# Minibinder variants against a bacterial DUF3253 protein

The target is a bacterial DUF3253 domain-containing protein, and the sequence shown may be one domain of it. Its binding site spans helices, loops and a little of a strand, mixing charged side chains, especially arginines, with nonpolar ones.

Target sequence: MTALKPTDAQLRDALLAKAAARRPGTTFCPSEVARDLAADWRPLMEPLRHAARELARDGRLRVTQKGGPLDAEVPWQGPIRLSLA

Starting binder, a helical 84-residue minibinder: MNKRKLSKKEIEKEYKKYEKKANKLAARLERAIKKASGKERERLRDKLGMVEDSGYDVGEMFKKGKLTSSELYFFIAVVKRLNV

All structures and binding effects described here are computed, and none is measured. Each design makes one substitution in the reference, meaning the best binder so far, and a substitution carries forward only where stated.

## Helix 2 and the center of the site

The predicted affinity of the R45K variant, set against the starting reference, comes out even. Binder R45 lies against target E32, close to the like charge of target K18, whereas lysine only grazes E32. Keeping the positive charge may be enough here.

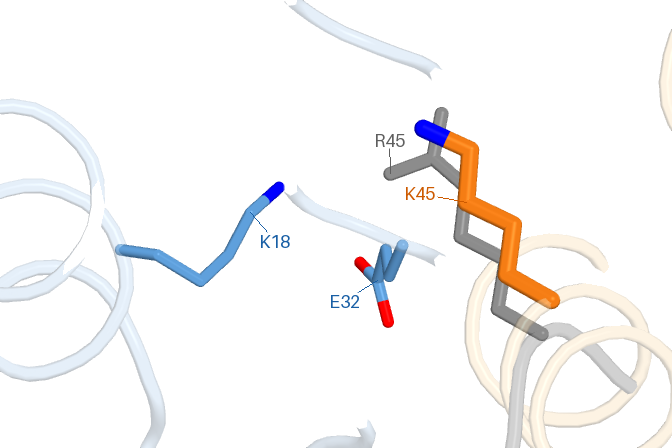
R45K beside target K18 and E32, with the old side chain gray, the new one orange and target residues blue. The close-ups each come from a single predicted structure, whose polar contacts are dashed; only those that persist from model to model count as bonds in the text.

Model output for G49I: impaired binding to the target. Binder G49 sits just within reach of target C29 and S31, and with isoleucine the binder cannot be placed reliably. The helix probably passes too close to the target to admit a branched side chain.

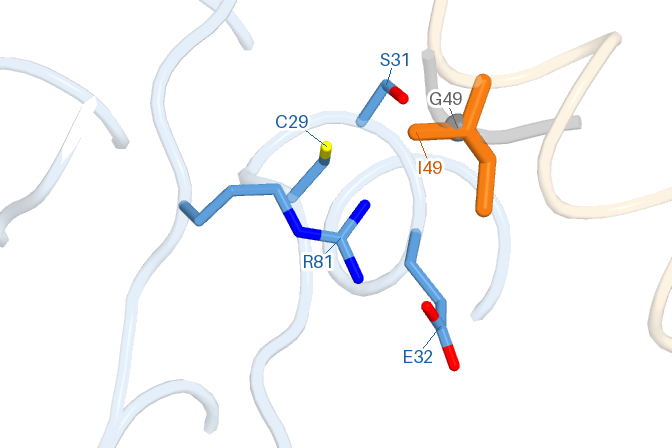
G49I with target C29, S31, E32 and R81.

If we introduce D53A, we can expect looser binding. Binder D53 rests against target C29 and P79 and hydrogen bonds to both the backbone and side chain of target S31. A methyl group cannot make those bonds, which may be why the variant has no dependable modelled arrangement.

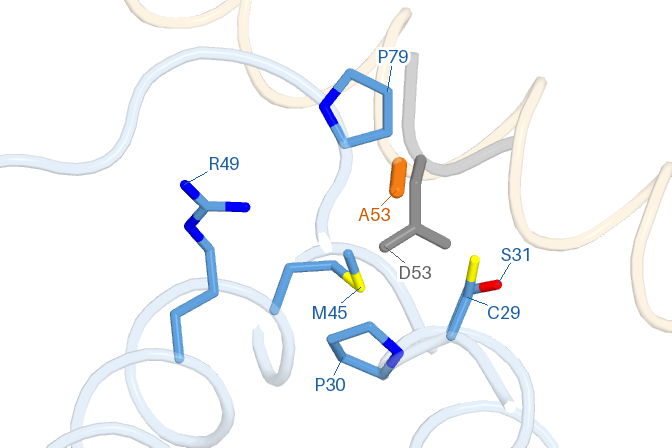
D53A with target residues including C29, S31 and P79.

Should D53L be made, recognition of the target is predicted to deteriorate. Leucine has roughly the shape of aspartate but no oxygens to offer target S31, and the binder's placement is again uncertain. Nonpolar bulk seems a poor replacement.

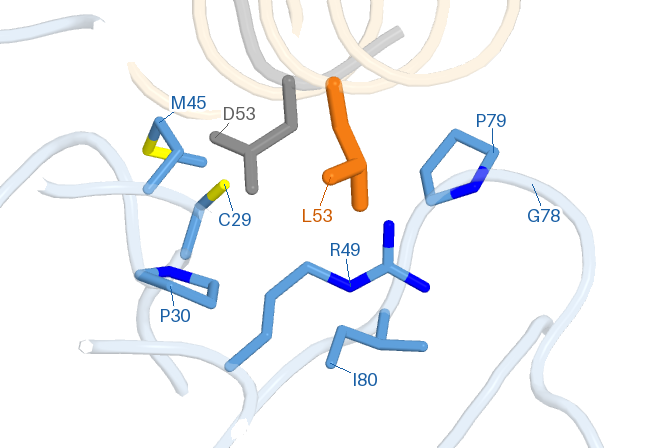
D53L with target residues including C29, P30 and P79.

Y56W in the binder: predicted to bind better than the reference. Tyrosine contacts target M45, while tryptophan also reaches target R42, E46 and R49. The larger ring plausibly covers more of this helical surface, outweighing a lost contact between binder D53 and target P79. This design becomes the reference.

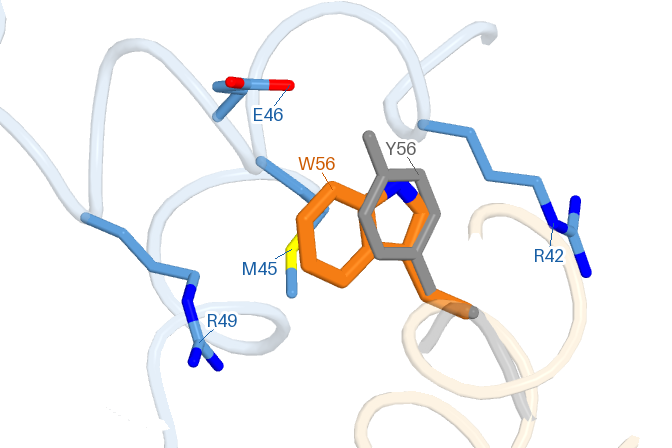
Y56W with target R42, M45, E46 and R49.

## The polar contacts of helix 2

Set against the new reference, the computed affinity of R45K comes out level. Lysine keeps no lasting contact where arginine meets target E32, and the salt bridge from binder E42 to target R23 also disappears. Neither contact appears essential in this background.

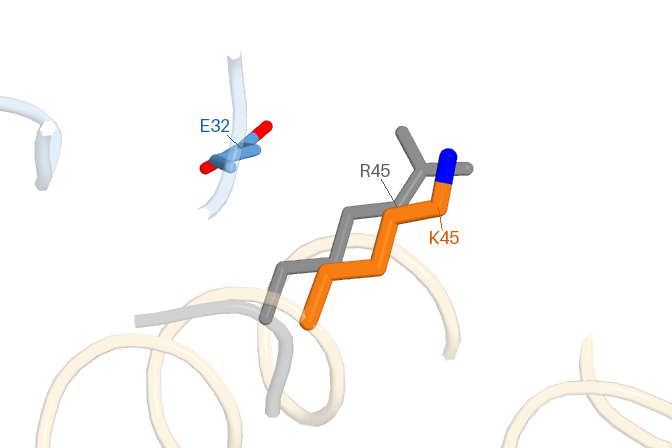
R45K beside target E32.

For D53S, the model reports impaired binding. Like aspartate, serine touches target C29 and hydrogen bonds to the backbone and side chain of target S31. Binder R45 even gains a salt bridge to target D36, and the backbone of binder G49 a hydrogen bond to S31. These contacts do not explain the decline, although losing a negative charge at an arginine-rich site may contribute.

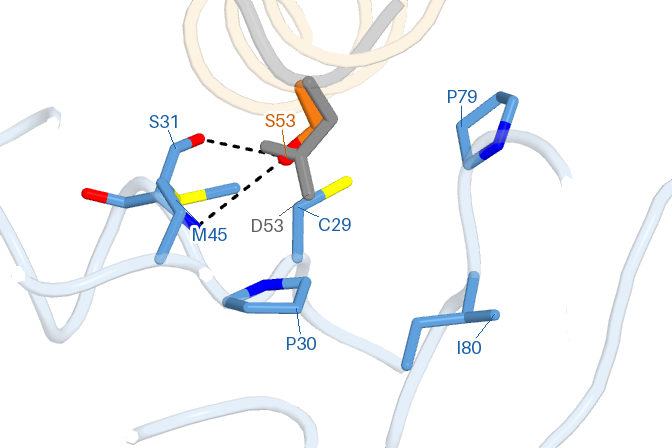
D53S with target residues including C29, P30 and S31.

If we introduce E42Q, the prediction is tighter binding. Glutamate forms salt bridges with target R22 and R23. Glutamine gives these up but stays against R22 and hydrogen bonds to target E32, plausibly because its amide can donate a hydrogen where a carboxylate cannot.

Nearby, binder R45 gains a salt bridge to target D36, and binder D46 switches its salt bridge from target R81 to R22, coming near the like charge of E32. The benefit may lie in this whole rearrangement. E42Q joins Y56W in the reference.

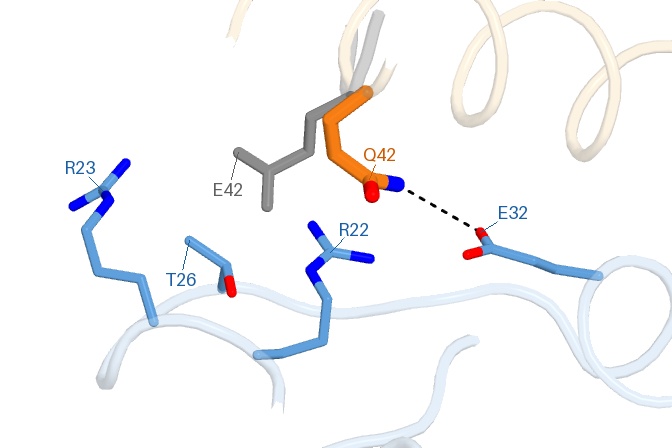
E42Q with target R22, R23, T26 and E32.

Should D53A be made in this reference, modelled recognition deteriorates sharply. Alanine still touches target C29 but loses the hydrogen bonds to target S31. A new bond from the backbone of binder G49 to S31 apparently cannot compensate.

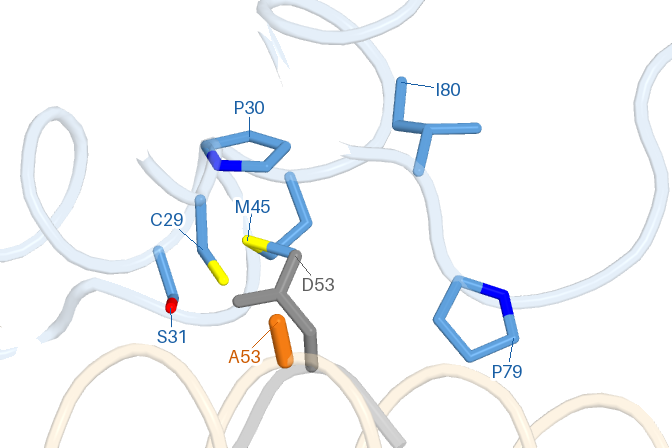
D53A with target residues including C29, P30 and S31.

R45D in the binder: expected to be a far poorer binder than the reference. Arginine now forms salt bridges with target E32 and D36, whereas aspartate puts a negative charge beside E32. Binder E30 also loses its close packing with target R35. Given the earlier tolerance of lysine, this acidic patch seems to favor a positive partner.

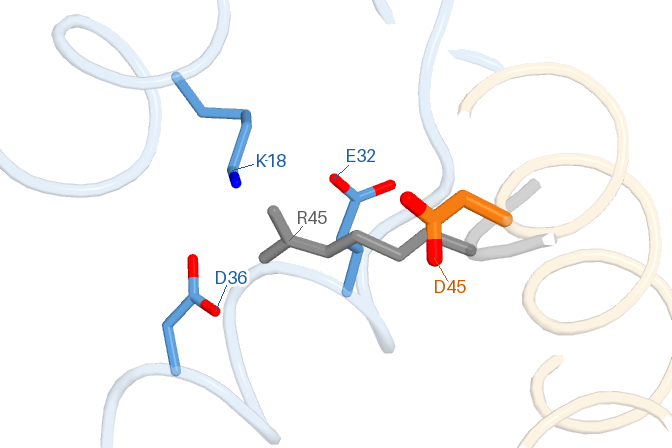
R45D with target K18, E32 and D36.

## Helix 3 and the length of helix 2

The predicted affinity of the E71D variant comes out about even with the reference. On binder helix 3, either acid only brushes target Q77, so shortening the side chain probably has little to disturb.

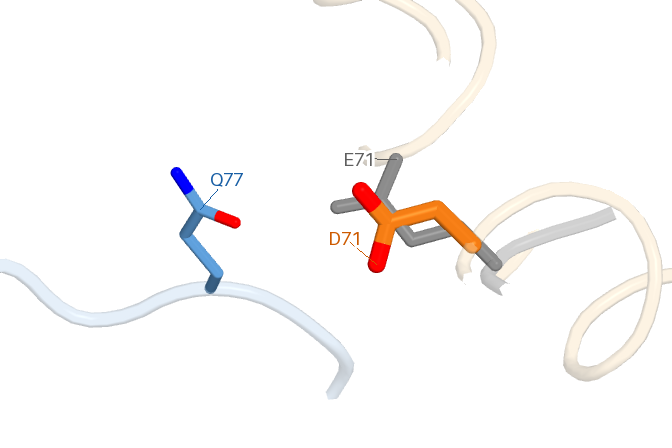
E71D beside target Q77.

Model output for G49M: severely impaired binding. Where glycine fits next to target C29 and S31, methionine leaves no trustworthy model of the complex. Both flexible methionine and branched isoleucine fare badly, which suggests a simple lack of room.

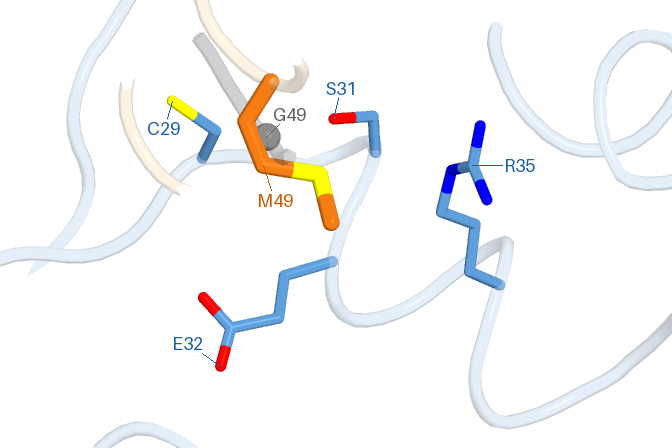
G49M with target C29, S31, E32 and R35.

If we introduce Q42S, we can expect much looser binding. Serine keeps neither the contact with target R22 nor the hydrogen bond to target E32, and binder D46 returns from R22 to target R81. Although polar and neutral like glutamine, serine is presumably too short to span the gap.

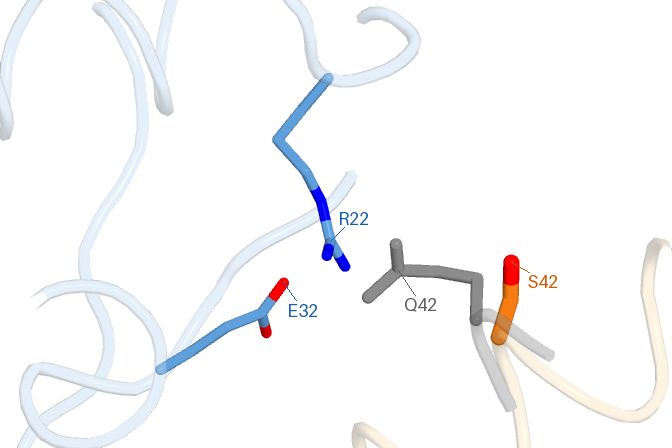
Q42S with target R22 and E32.

Should L48I be made, recognition is predicted to deteriorate greatly. Leucine lies against target R35, which isoleucine scarcely reaches, and binder R45 loses its salt bridge to target E32. The two side chains are isomers, so the likely cause is shape, with isoleucine branching closer to the backbone.

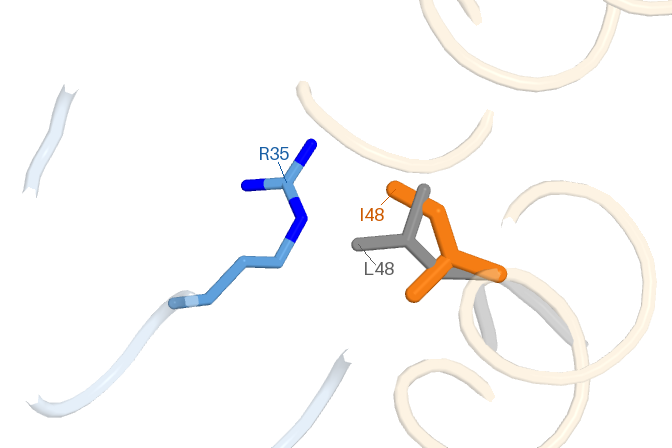
L48I beside target R35.

D53L in the current binder: predicted to bind far more poorly than the reference. The substitution removes the carboxylate that sits by target C29 and hydrogen bonds to target S31, and no reliable complex emerges. The gains at binder positions 42 and 56 do not appear to make this aspartate dispensable.

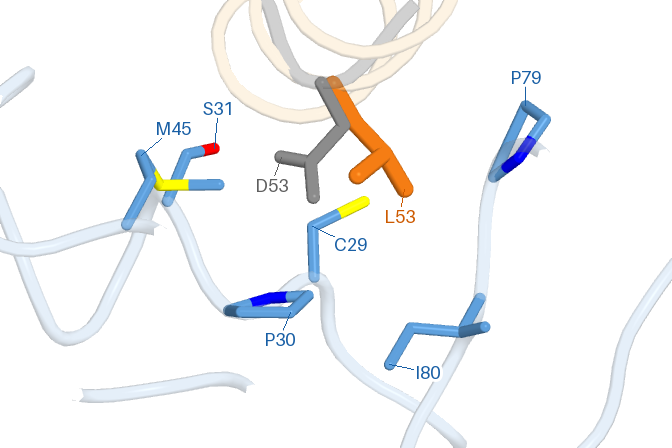
D53L with target residues including C29, S31 and M45.

## The target loop around G78

The computed affinity of the D57W variant, set against the reference, comes out far ahead. Aspartate touches target G78 and hydrogen bonds to its backbone. Tryptophan gives up that bond and lies against target R49, Q77 and G78. A broad ring suits both an arginine side chain and the exposed backbone at a glycine, which may explain the gain. D57W is carried into the reference.

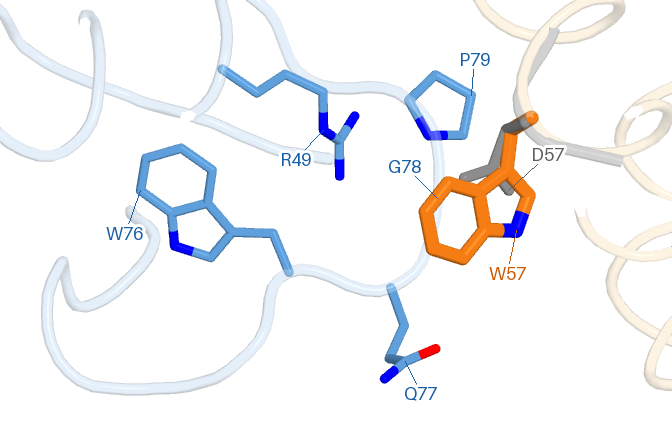
D57W with target R49, W76, Q77, G78 and P79.

For F74I, the model reports essentially unaltered binding. Binder F74 contacts target K66 and P79 from helix 3, while isoleucine makes no persistent contact. That packing seems to contribute little, and the reference keeps phenylalanine.

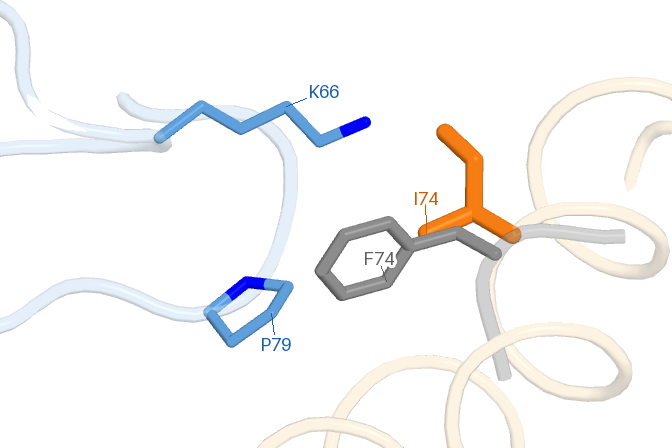
F74I with target K66 and P79.

## The interface as a whole

The best design combines E42Q, Y56W and D57W. It is predicted to bind far better than the starting binder, and its interface is modelled with confidence.

Final sequence: MNKRKLSKKEIEKEYKKYEKKANKLAARLERAIKKASGKERQRLRDKLGMVEDSGWWVGEMFKKGKLTSSELYFFIAVVKRLNV

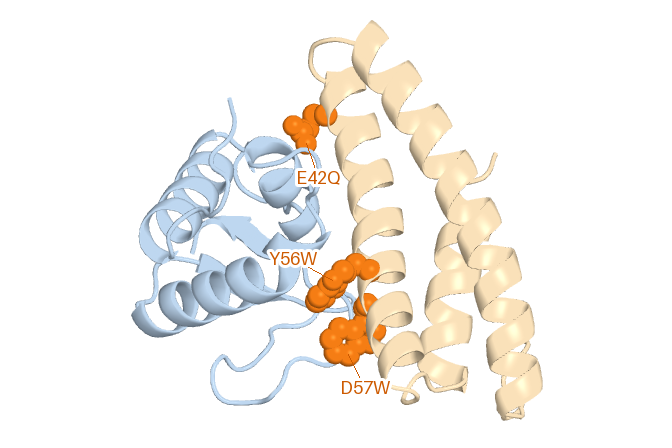
The final complex, with the target pale blue, the binder pale orange and the side chains from E42Q, Y56W and D57W as orange spheres.

The predictions favor an interface carried by binder helix 2. At one end, they favor glutamine at 42, long enough to reach target R22 and E32, and a positive charge at 45 facing target E32 and D36. In the middle, they prefer leucine at 48 against target R35, glycine at 49, and aspartate at 53 bonded to target S31. At the other end, tryptophans at 56 and 57 each help, covering the target surface around M45, R49 and G78. Binder positions 71 and 74 on helix 3 tolerate the substitutions tried.

The changes to avoid, by the same predictions, are shortening 42 to serine, a negative charge at 45, isoleucine at 48 and bulk at 49. Every replacement tried for binder D53 is also disfavored, even a serine that preserves its hydrogen bonds.